# Reading the interface between a minibinder and TmoS

A proline, flanked by a lysine and a phenylalanine, marks the site on TmoS, a bacterial sensor histidine kinase. Its loop lies beside a largely hydrophobic helical surface with charged residues around the rim. Our 63-residue minibinder lays its first and third helices across this patch.

Target sequence: MPKISVDIMTILVVDDEPMVQFLLSSLLQDEGHVVLIASNGCEALQLLEQGPVDLLITDTHMPLLSGADLVRIVHQRYPALPIVVMDSYPDAFVEDATAEGVFTTLVKPFDLSEVRQVLQALDEMRCAA

Starting binder: SDERWDYAYELWAFFEKLKREGKLSEKDKEEFKRVLKEFKEKFSDPRSRKFAEVFDELLKAIQ

Co-folded model of the target and the binder:
């Protein structure tokens, strides 16, 4: 069933937990979006080099390249790319959530309305531009 | 639709609780099983079956 009221985006989801990868991709695909999956920051950077991405959604707790490092690199290389941070441990990672380039942060588990509000806000920003 | 996601959110909340606390109580495990059973009964389309499989695997892992 097509999603008439929302522009289709290519969304890169970065999370090393397979359950979160599946849940988010299923939700976003149900909303009509194209979803790319990376299990760490290095894979995410490789995917960003391969083609255009409209939104980066990344976890803060990942092996190899941390979410904070990824956000910094992506913001420097792709300054117009919106970045949403996912955080399971809000007390311990406030600095990642406030990093330059972060559009907003979602605390896991976040409900469907929070995701839709973020996507709607991004869609409105793109239409207004 | 939204009801499906409400169930998925409840199941994900158990996963996040397990991650933060390292375990689920027997009461939490029984509630998780109940919610998953209800989800399966209410939603049988292919995507909902894939959702259920994700949580079936989690349940096996925490037995």
């Amino acid at each position: 069933m097509p999603k008439i009221s929302v522009d289709i985006m290519t969304i890169l989801v970065v999370d090393d937990e397979p359950m979160v990868q599946f849940l988010l991709s299923s939700l976003l695909q149900d909303e009509g979006h194209v979803v790319l999956i990376a299990s760490n920051g290095c894979e995410a950077l490789q995917l960003l080099e391969q083609g255009p991405v409209d939104l980066l959604i990344t976890d803060t707790h990942m092996p190899l390249l941390s979410g904070a490092d990824l956000v910094r690199i992506v913001h420097q290389r792709y300054p117009a790319l919106p970045i949403v941070v996912m955080d399971s441990y809000p007390d311990a990672f406030v600095e990642d959530a406030t990093a330059e380039g972060v559009f907003t942060t979602l605390v896991k588990p976040f409900d469907l309305s929070e995701v839709r509000q973020v996507l709607q806000a991004l869609d409105e920003m793109r239409c207004a531009a | 639709s939204d009801e499906r996601w409400d169930y998925a959110y409840e199941l994900w909340a158990f996963f996040e609780k397990l991650k933060r606390e390292g375990k689920l109580s027997e009461k939490d495990k029984e509630e998780f099983k109940r919610v998953l059973k209800e989800f399966k009964e209410k939603f049988s389309d292919p995507r909902s079956r894939k959702f259920a499989e994700v949580f079936d695997e989690l349940l096996k892992a925490i037995q």

Every structure and binding effect here is a computational prediction, not a measurement. Each round edits the best design so far, the template, and is judged against it.

## Round 1: K19I

Binder Lys19, on helix 1, forms a salt bridge with target Glu17 and a hydrogen bond with Ser88, close to the like charge of Lys108. Predicted binding after K19I is weaker. The variant has no reliable pose, but isoleucine can make neither polar interaction, which may outweigh any relief from repulsion.

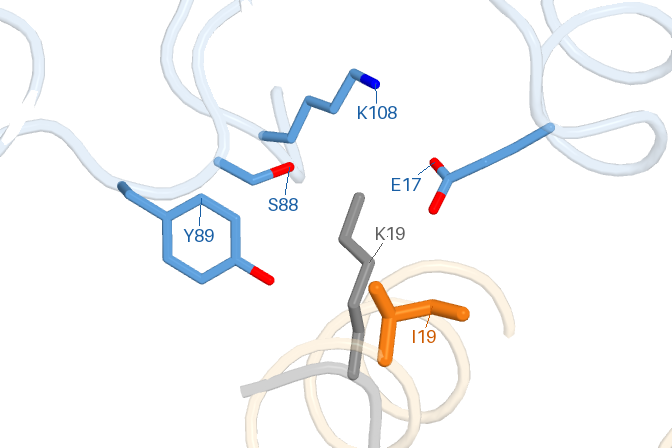
K19I laid onto the template's pose, with the old side chain gray, the new one orange, and target Glu17, Ser88, Tyr89 and Lys108 blue. Throughout, dashed lines are the polar contacts of just the one model drawn; the discussion ignores those that don't recur across predictions.

## Round 2: E16Q/F55W

Binder Glu16 hydrogen-bonds to target Ser88 and rests against Lys108 and Pro109, near Glu17. On binder helix 3, Phe55 covers target Met19 and Leu23. In the model, E16Q/F55W probably impairs recognition severely. No convincing arrangement emerges, and the lost charge, the bulkier ring or both could be responsible.

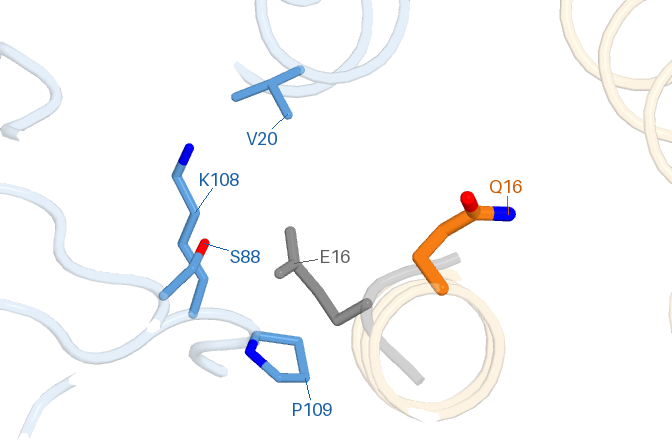
E16Q overlaid on the template's pose, with target Val20, Ser88, Lys108 and Pro109.

## Round 3: D2E

At the start of helix 1, binder Asp2 touches target Leu112 and pairs with Arg116. The D2E variant is predicted to bind about as well as the template. Glutamate keeps both interactions, so the extra methylene seems easily accommodated, although binder Phe51 loses touch with target Ser26. Asp2 stays.

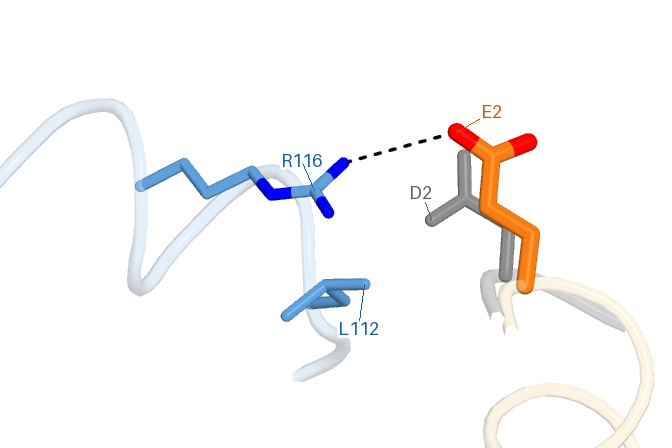
D2E beside target Leu112 and Arg116.

## Round 4: K19M

Methionine now replaces binder Lys19, the partner of target Glu17 and Ser88. With K19M, the modelled complex weakens greatly, and its geometry is uncertain. Both a branched and a flexible hydrophobe fall short here, which suggests that the amino group matters in this template. The contacts do not explain why methionine fares worse.

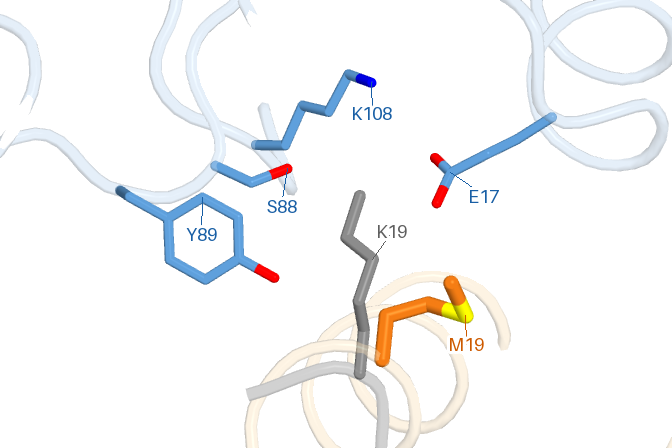
K19M placed on the template's pose, among target Glu17, Ser88, Tyr89 and Lys108.

## Round 5: E16R/L58K

These edits put positive charges at binder Glu16, which meets target Ser88, Lys108 and Pro109, and binder Leu58, which lies on target Met19. Computed binding after E16R/L58K is far weaker. There is no dependable pose to inspect. Arginine might repel target Lys108, and lysine might suit the hydrophobic Met19 poorly, but the effects cannot be separated.

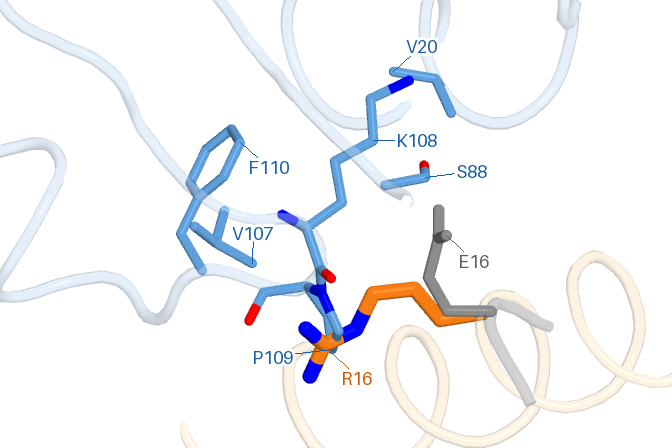
E16R superposed on the template's pose, near target Ser88, Lys108, Pro109 and Phe110.

## Round 6: W12L

Binder Trp12, midway along helix 1, spans target Leu23 and the loop residues Lys108, Pro109 and Phe110. According to the model, W12L probably does great harm to recognition. The binder cannot be placed with confidence. Leucine is hydrophobic, but presumably too small to bridge helix and loop as the indole does.

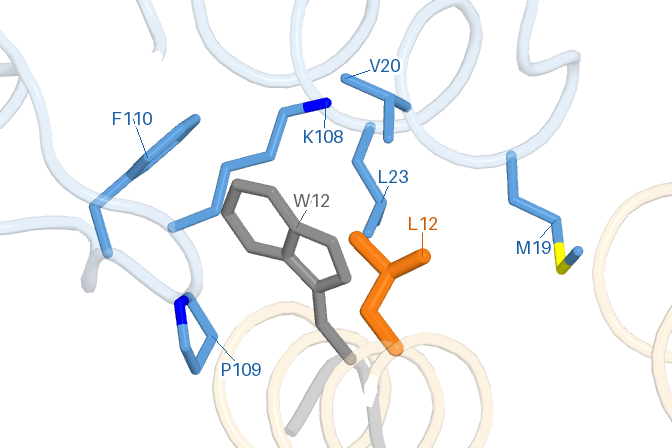
W12L with target Met19, Val20, Leu23, Lys108, Pro109 and Phe110.

## Round 7: W12I

Isoleucine takes the place of the same tryptophan, between target Leu23 and the Pro109 loop. The W12I variant is predicted to be a far worse binder than the template, again without a trustworthy pose. Two differently branched aliphatic residues give the same answer, pointing to a need for the broad, flat ring.

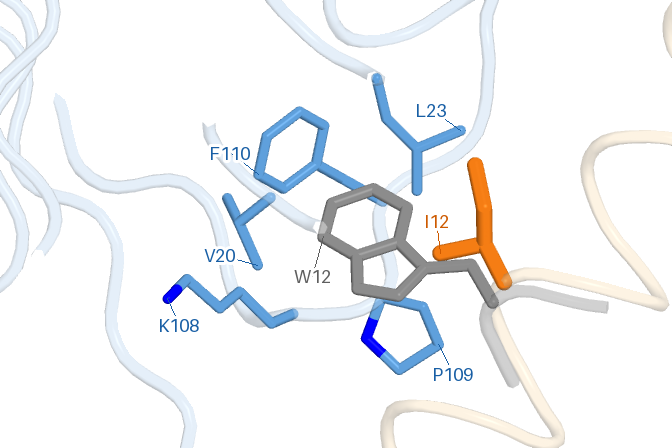
W12I laid onto the template's pose, facing target Val20, Leu23, Lys108, Pro109 and Phe110.

## Round 8: Y9F/R47I

Binder Tyr9 lies along target Pro109, Phe110 and Asp111. Binder Arg47, on helix 3, hydrogen-bonds to the backbone of target Ser26 and forms a salt bridge with Asp30. Owing to Y9F/R47I, the predicted complex strengthens greatly, and this variant becomes the template.

Phe9 leaves target Pro109, keeps Phe110 and Asp111, and reaches Leu23, Leu27, Leu112 and Val115. Ile47 only grazes target Phe22 and Ser26, while binder Trp5 now contacts Ser26 and hydrogen-bonds to Asp30. Binder Glu16 and Lys19 lose their hydrogen bonds to target Ser88, and binder Phe55 leaves target Leu23. Plausibly, shedding the hydroxyl lets the ring settle into a hydrophobic pocket, while removing arginine makes room for Trp5. Neither edit can claim the gain alone.

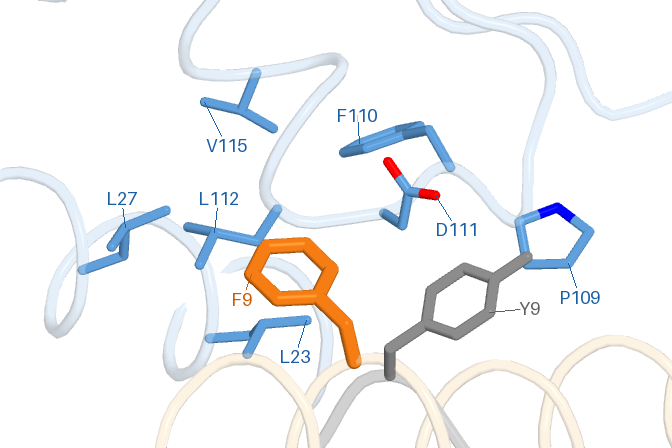
Y9F among target Leu23, Leu27, Pro109, Phe110, Asp111, Leu112 and Val115.

## Round 9: R20M

In the new template, binder Arg20 only brushes target Pro109. Expected binding after R20M is about the same. Methionine makes similarly marginal contact with target Ser88, so neither side chain seems to contribute much. The template keeps arginine.

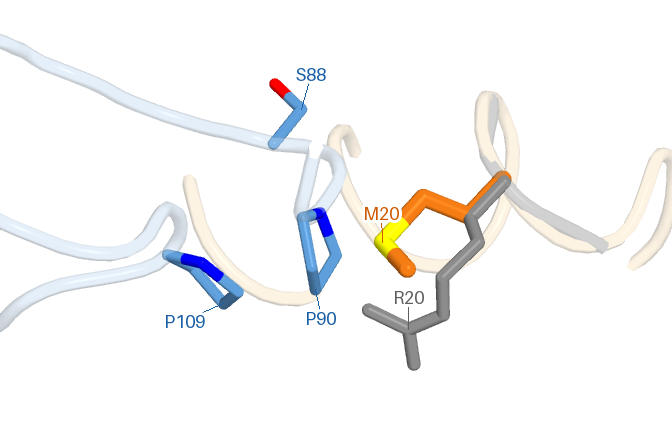
R20M near target Ser88, Pro90 and Pro109.

## Round 10: I47V/F51M

On helix 3, binder Ile47 skims target Phe22 and Ser26, while binder Phe51 presses against both and against Leu23. The model suggests that I47V/F51M probably impairs recognition. Val47 has no stable target contact, and Met51 retains only Phe22. Losing the ring's coverage is a likely cause, though the shorter residue at 47 may contribute.

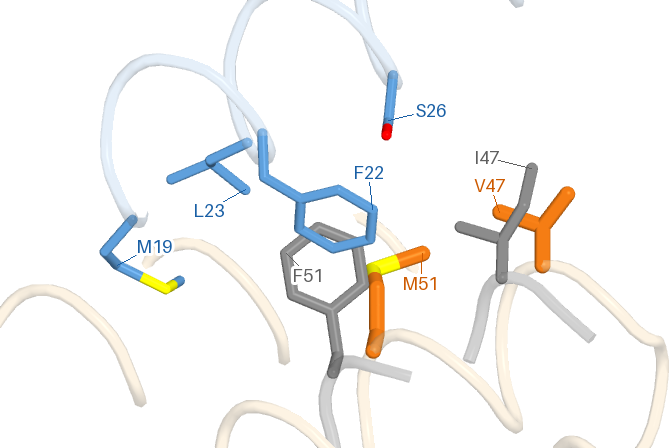
I47V and F51M opposite target Met19, Phe22, Leu23 and Ser26.

## Round 11: F9V

Binder Phe9 occupies the pocket lined by target Leu23, Leu27, Phe110, Asp111, Leu112 and Val115. The F9V variant is computed to be a worse binder than the template. Valine reaches only Phe110 and Asp111. Binder Trp5 also loses its hydrogen bond to target Asp30, and binder Ala13 its contact with target Pro109. The hydrogen bonds from binder Glu16 and Lys19 to target Ser88 return, but apparently cannot compensate for an underfilled pocket.

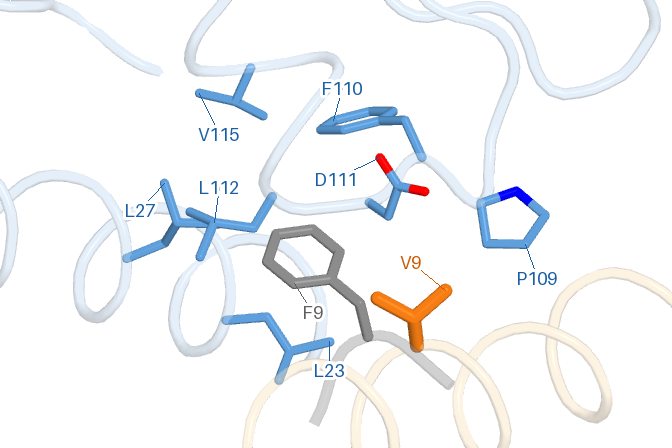
F9V with target Leu23, Leu27, Phe110, Asp111, Leu112 and Val115.

## Round 12: K50Q

Binder Lys50, on helix 3, leans on target Phe22. With K50Q, the modelled complex holds about as well as before. Glutamine leans on the same ring, suggesting that this contact uses the side chain's carbon stem more than its charge. The edit is not carried forward.

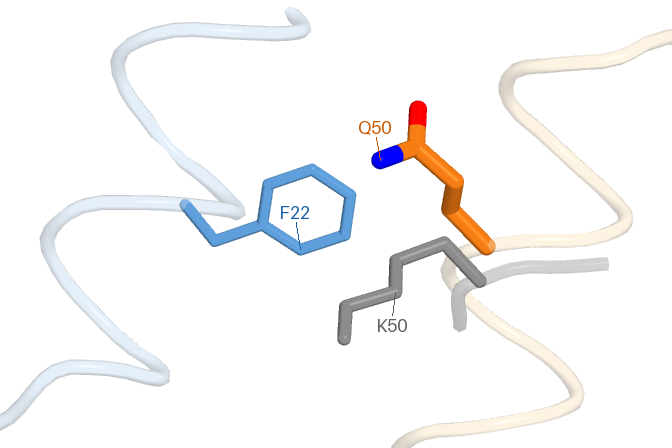
K50Q beside target Phe22.

## Round 13: F9S

Serine replaces binder Phe9, whose ring stretches from target Leu23 and Leu27 across to Phe110 and Val115. Predicted binding after F9S is far weaker. Serine scarcely reaches target Pro109, Phe110 and Asp111, and binder Ala13 again parts from Pro109. The order of phenylalanine, then valine, then serine fits a pocket that rewards hydrophobic bulk.

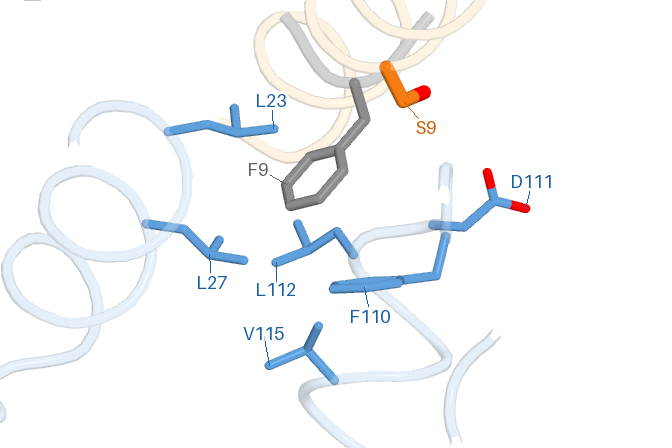
F9S among target Leu23, Leu27, Phe110, Asp111, Leu112 and Val115.

## Round 14: D2G

This edit removes the side chain of binder Asp2, which contacts target Leu112 and Arg116. By the model's account, D2G probably leaves recognition intact. Glycine hardly meets either residue and cannot form the salt bridge, so that ion pair seems worth little, perhaps because water competes for it at the rim. The template is unchanged.

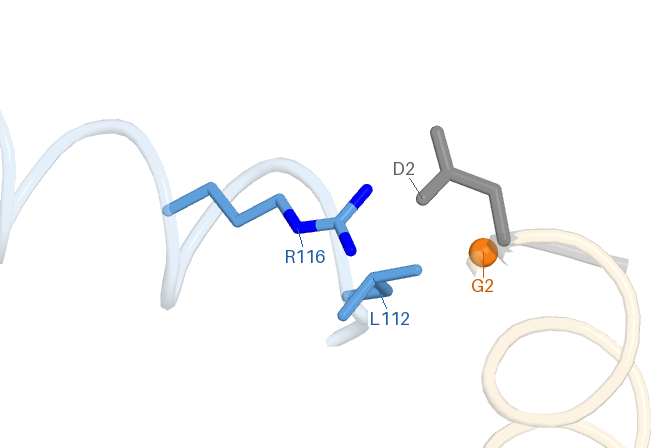
D2G next to target Leu112 and Arg116.

## Round 15: D2F

An aromatic ring now replaces binder Asp2 beside target Leu112 and Arg116. The D2F variant is expected to be about as good a binder as the template. Phenylalanine finds no lasting contact with the target. With glutamate, glycine and phenylalanine all tolerated, the position looks permissive, and aspartate remains.

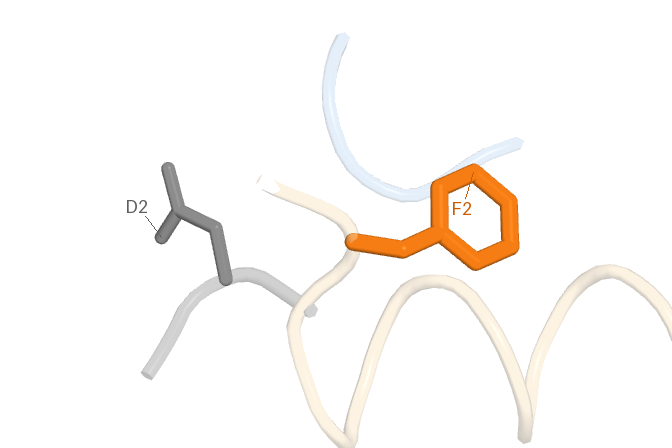
D2F with the old binder laid onto the new pose, and no target residue close enough to draw.

## Round 16: A8V

Binder Ala8, on helix 1, only just reaches target Leu23. Owing to A8V, the computed complex strengthens, and valine joins the template. It now packs against Leu23, its additional methyl groups probably filling a gap beside a leucine that binder Phe9, Trp12 and Phe51 also contact.

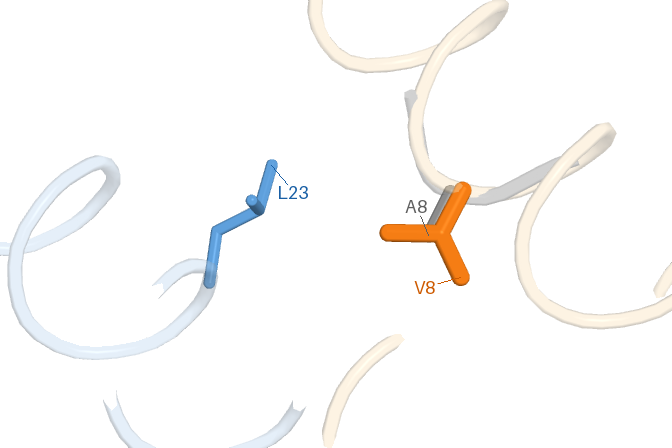
A8V beside target Leu23.

## Round 17: V54F

In this template, binder Val54 on helix 3 rests on target Met19. The model indicates that V54F probably enhances recognition, and the edit is kept. The ring spreads over target Pro18, Met19 and Phe22. Binder Phe15 gains contact with target Glu17, as does binder Ile47 with target Phe22. In exchange, binder Trp5 and Phe51 stop packing against target Asp30 and Ser26, respectively. The likely benefit is covering hydrophobic surface beyond valine's reach.

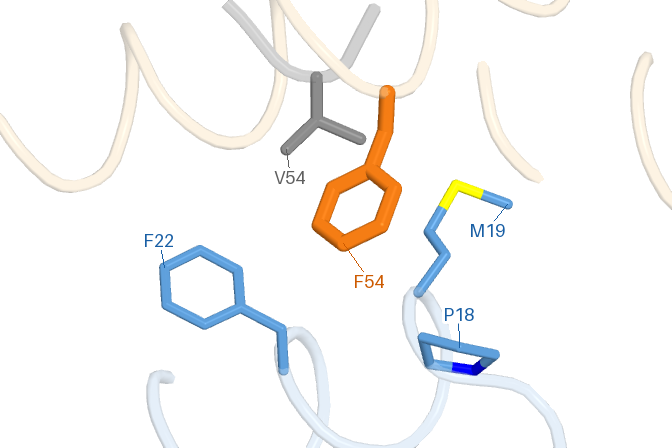
V54F with target Pro18, Met19 and Phe22.

## What TmoS wants from a binder

The best design of the series carries A8V/Y9F/R47I/V54F. Its interface is confidently modelled, and it is predicted to bind far better than the start.

Final binder: SDERWDYVFELWAFFEKLKREGKLSEKDKEEFKRVLKEFKEKFSDPISRKFAEFFDELLKAIQ

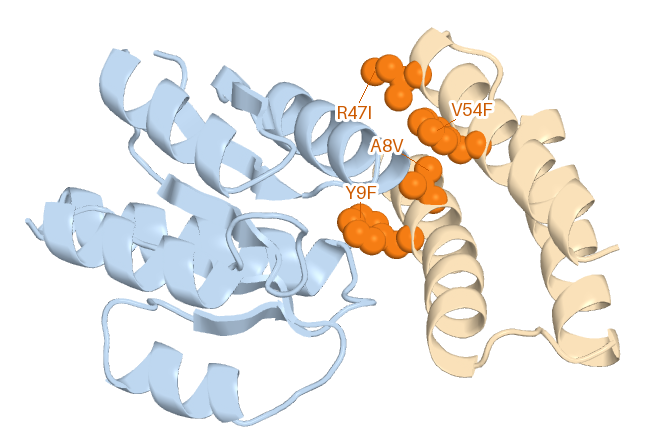
The whole final complex, with the target pale blue, the binder pale orange, and side chains that differ from the start as orange spheres.

The predictions favor a continuous, largely aromatic face over target Met19, Phe22, Leu23 and the Pro109 loop. On binder helix 1, that means tryptophan at 12 to span helix and loop, phenylalanine at 9 to fill the hydrophobic pocket, and valine over alanine at 8. Binder Trp5 adds packing and a hydrogen bond to target Asp30, though it is never varied. On helix 3, they favor phenylalanine at 54 and support isoleucine at 47 and phenylalanine at 51, the latter two tested only in paired edits.

Polar positions need individual judgment. Binder positions 2, 20 and 50 tolerate the substitutions tried. Hydrophobic replacements for binder Lys19 are disfavored in the starting design, although its salt bridge and hydrogen bond are absent from the final model. Binder Glu16, Phe55 and Leu58 are safest retained, again on paired evidence. Above all, the predictions argue against replacing the rings at binder positions 9 and 12 with smaller side chains, even hydrophobic ones.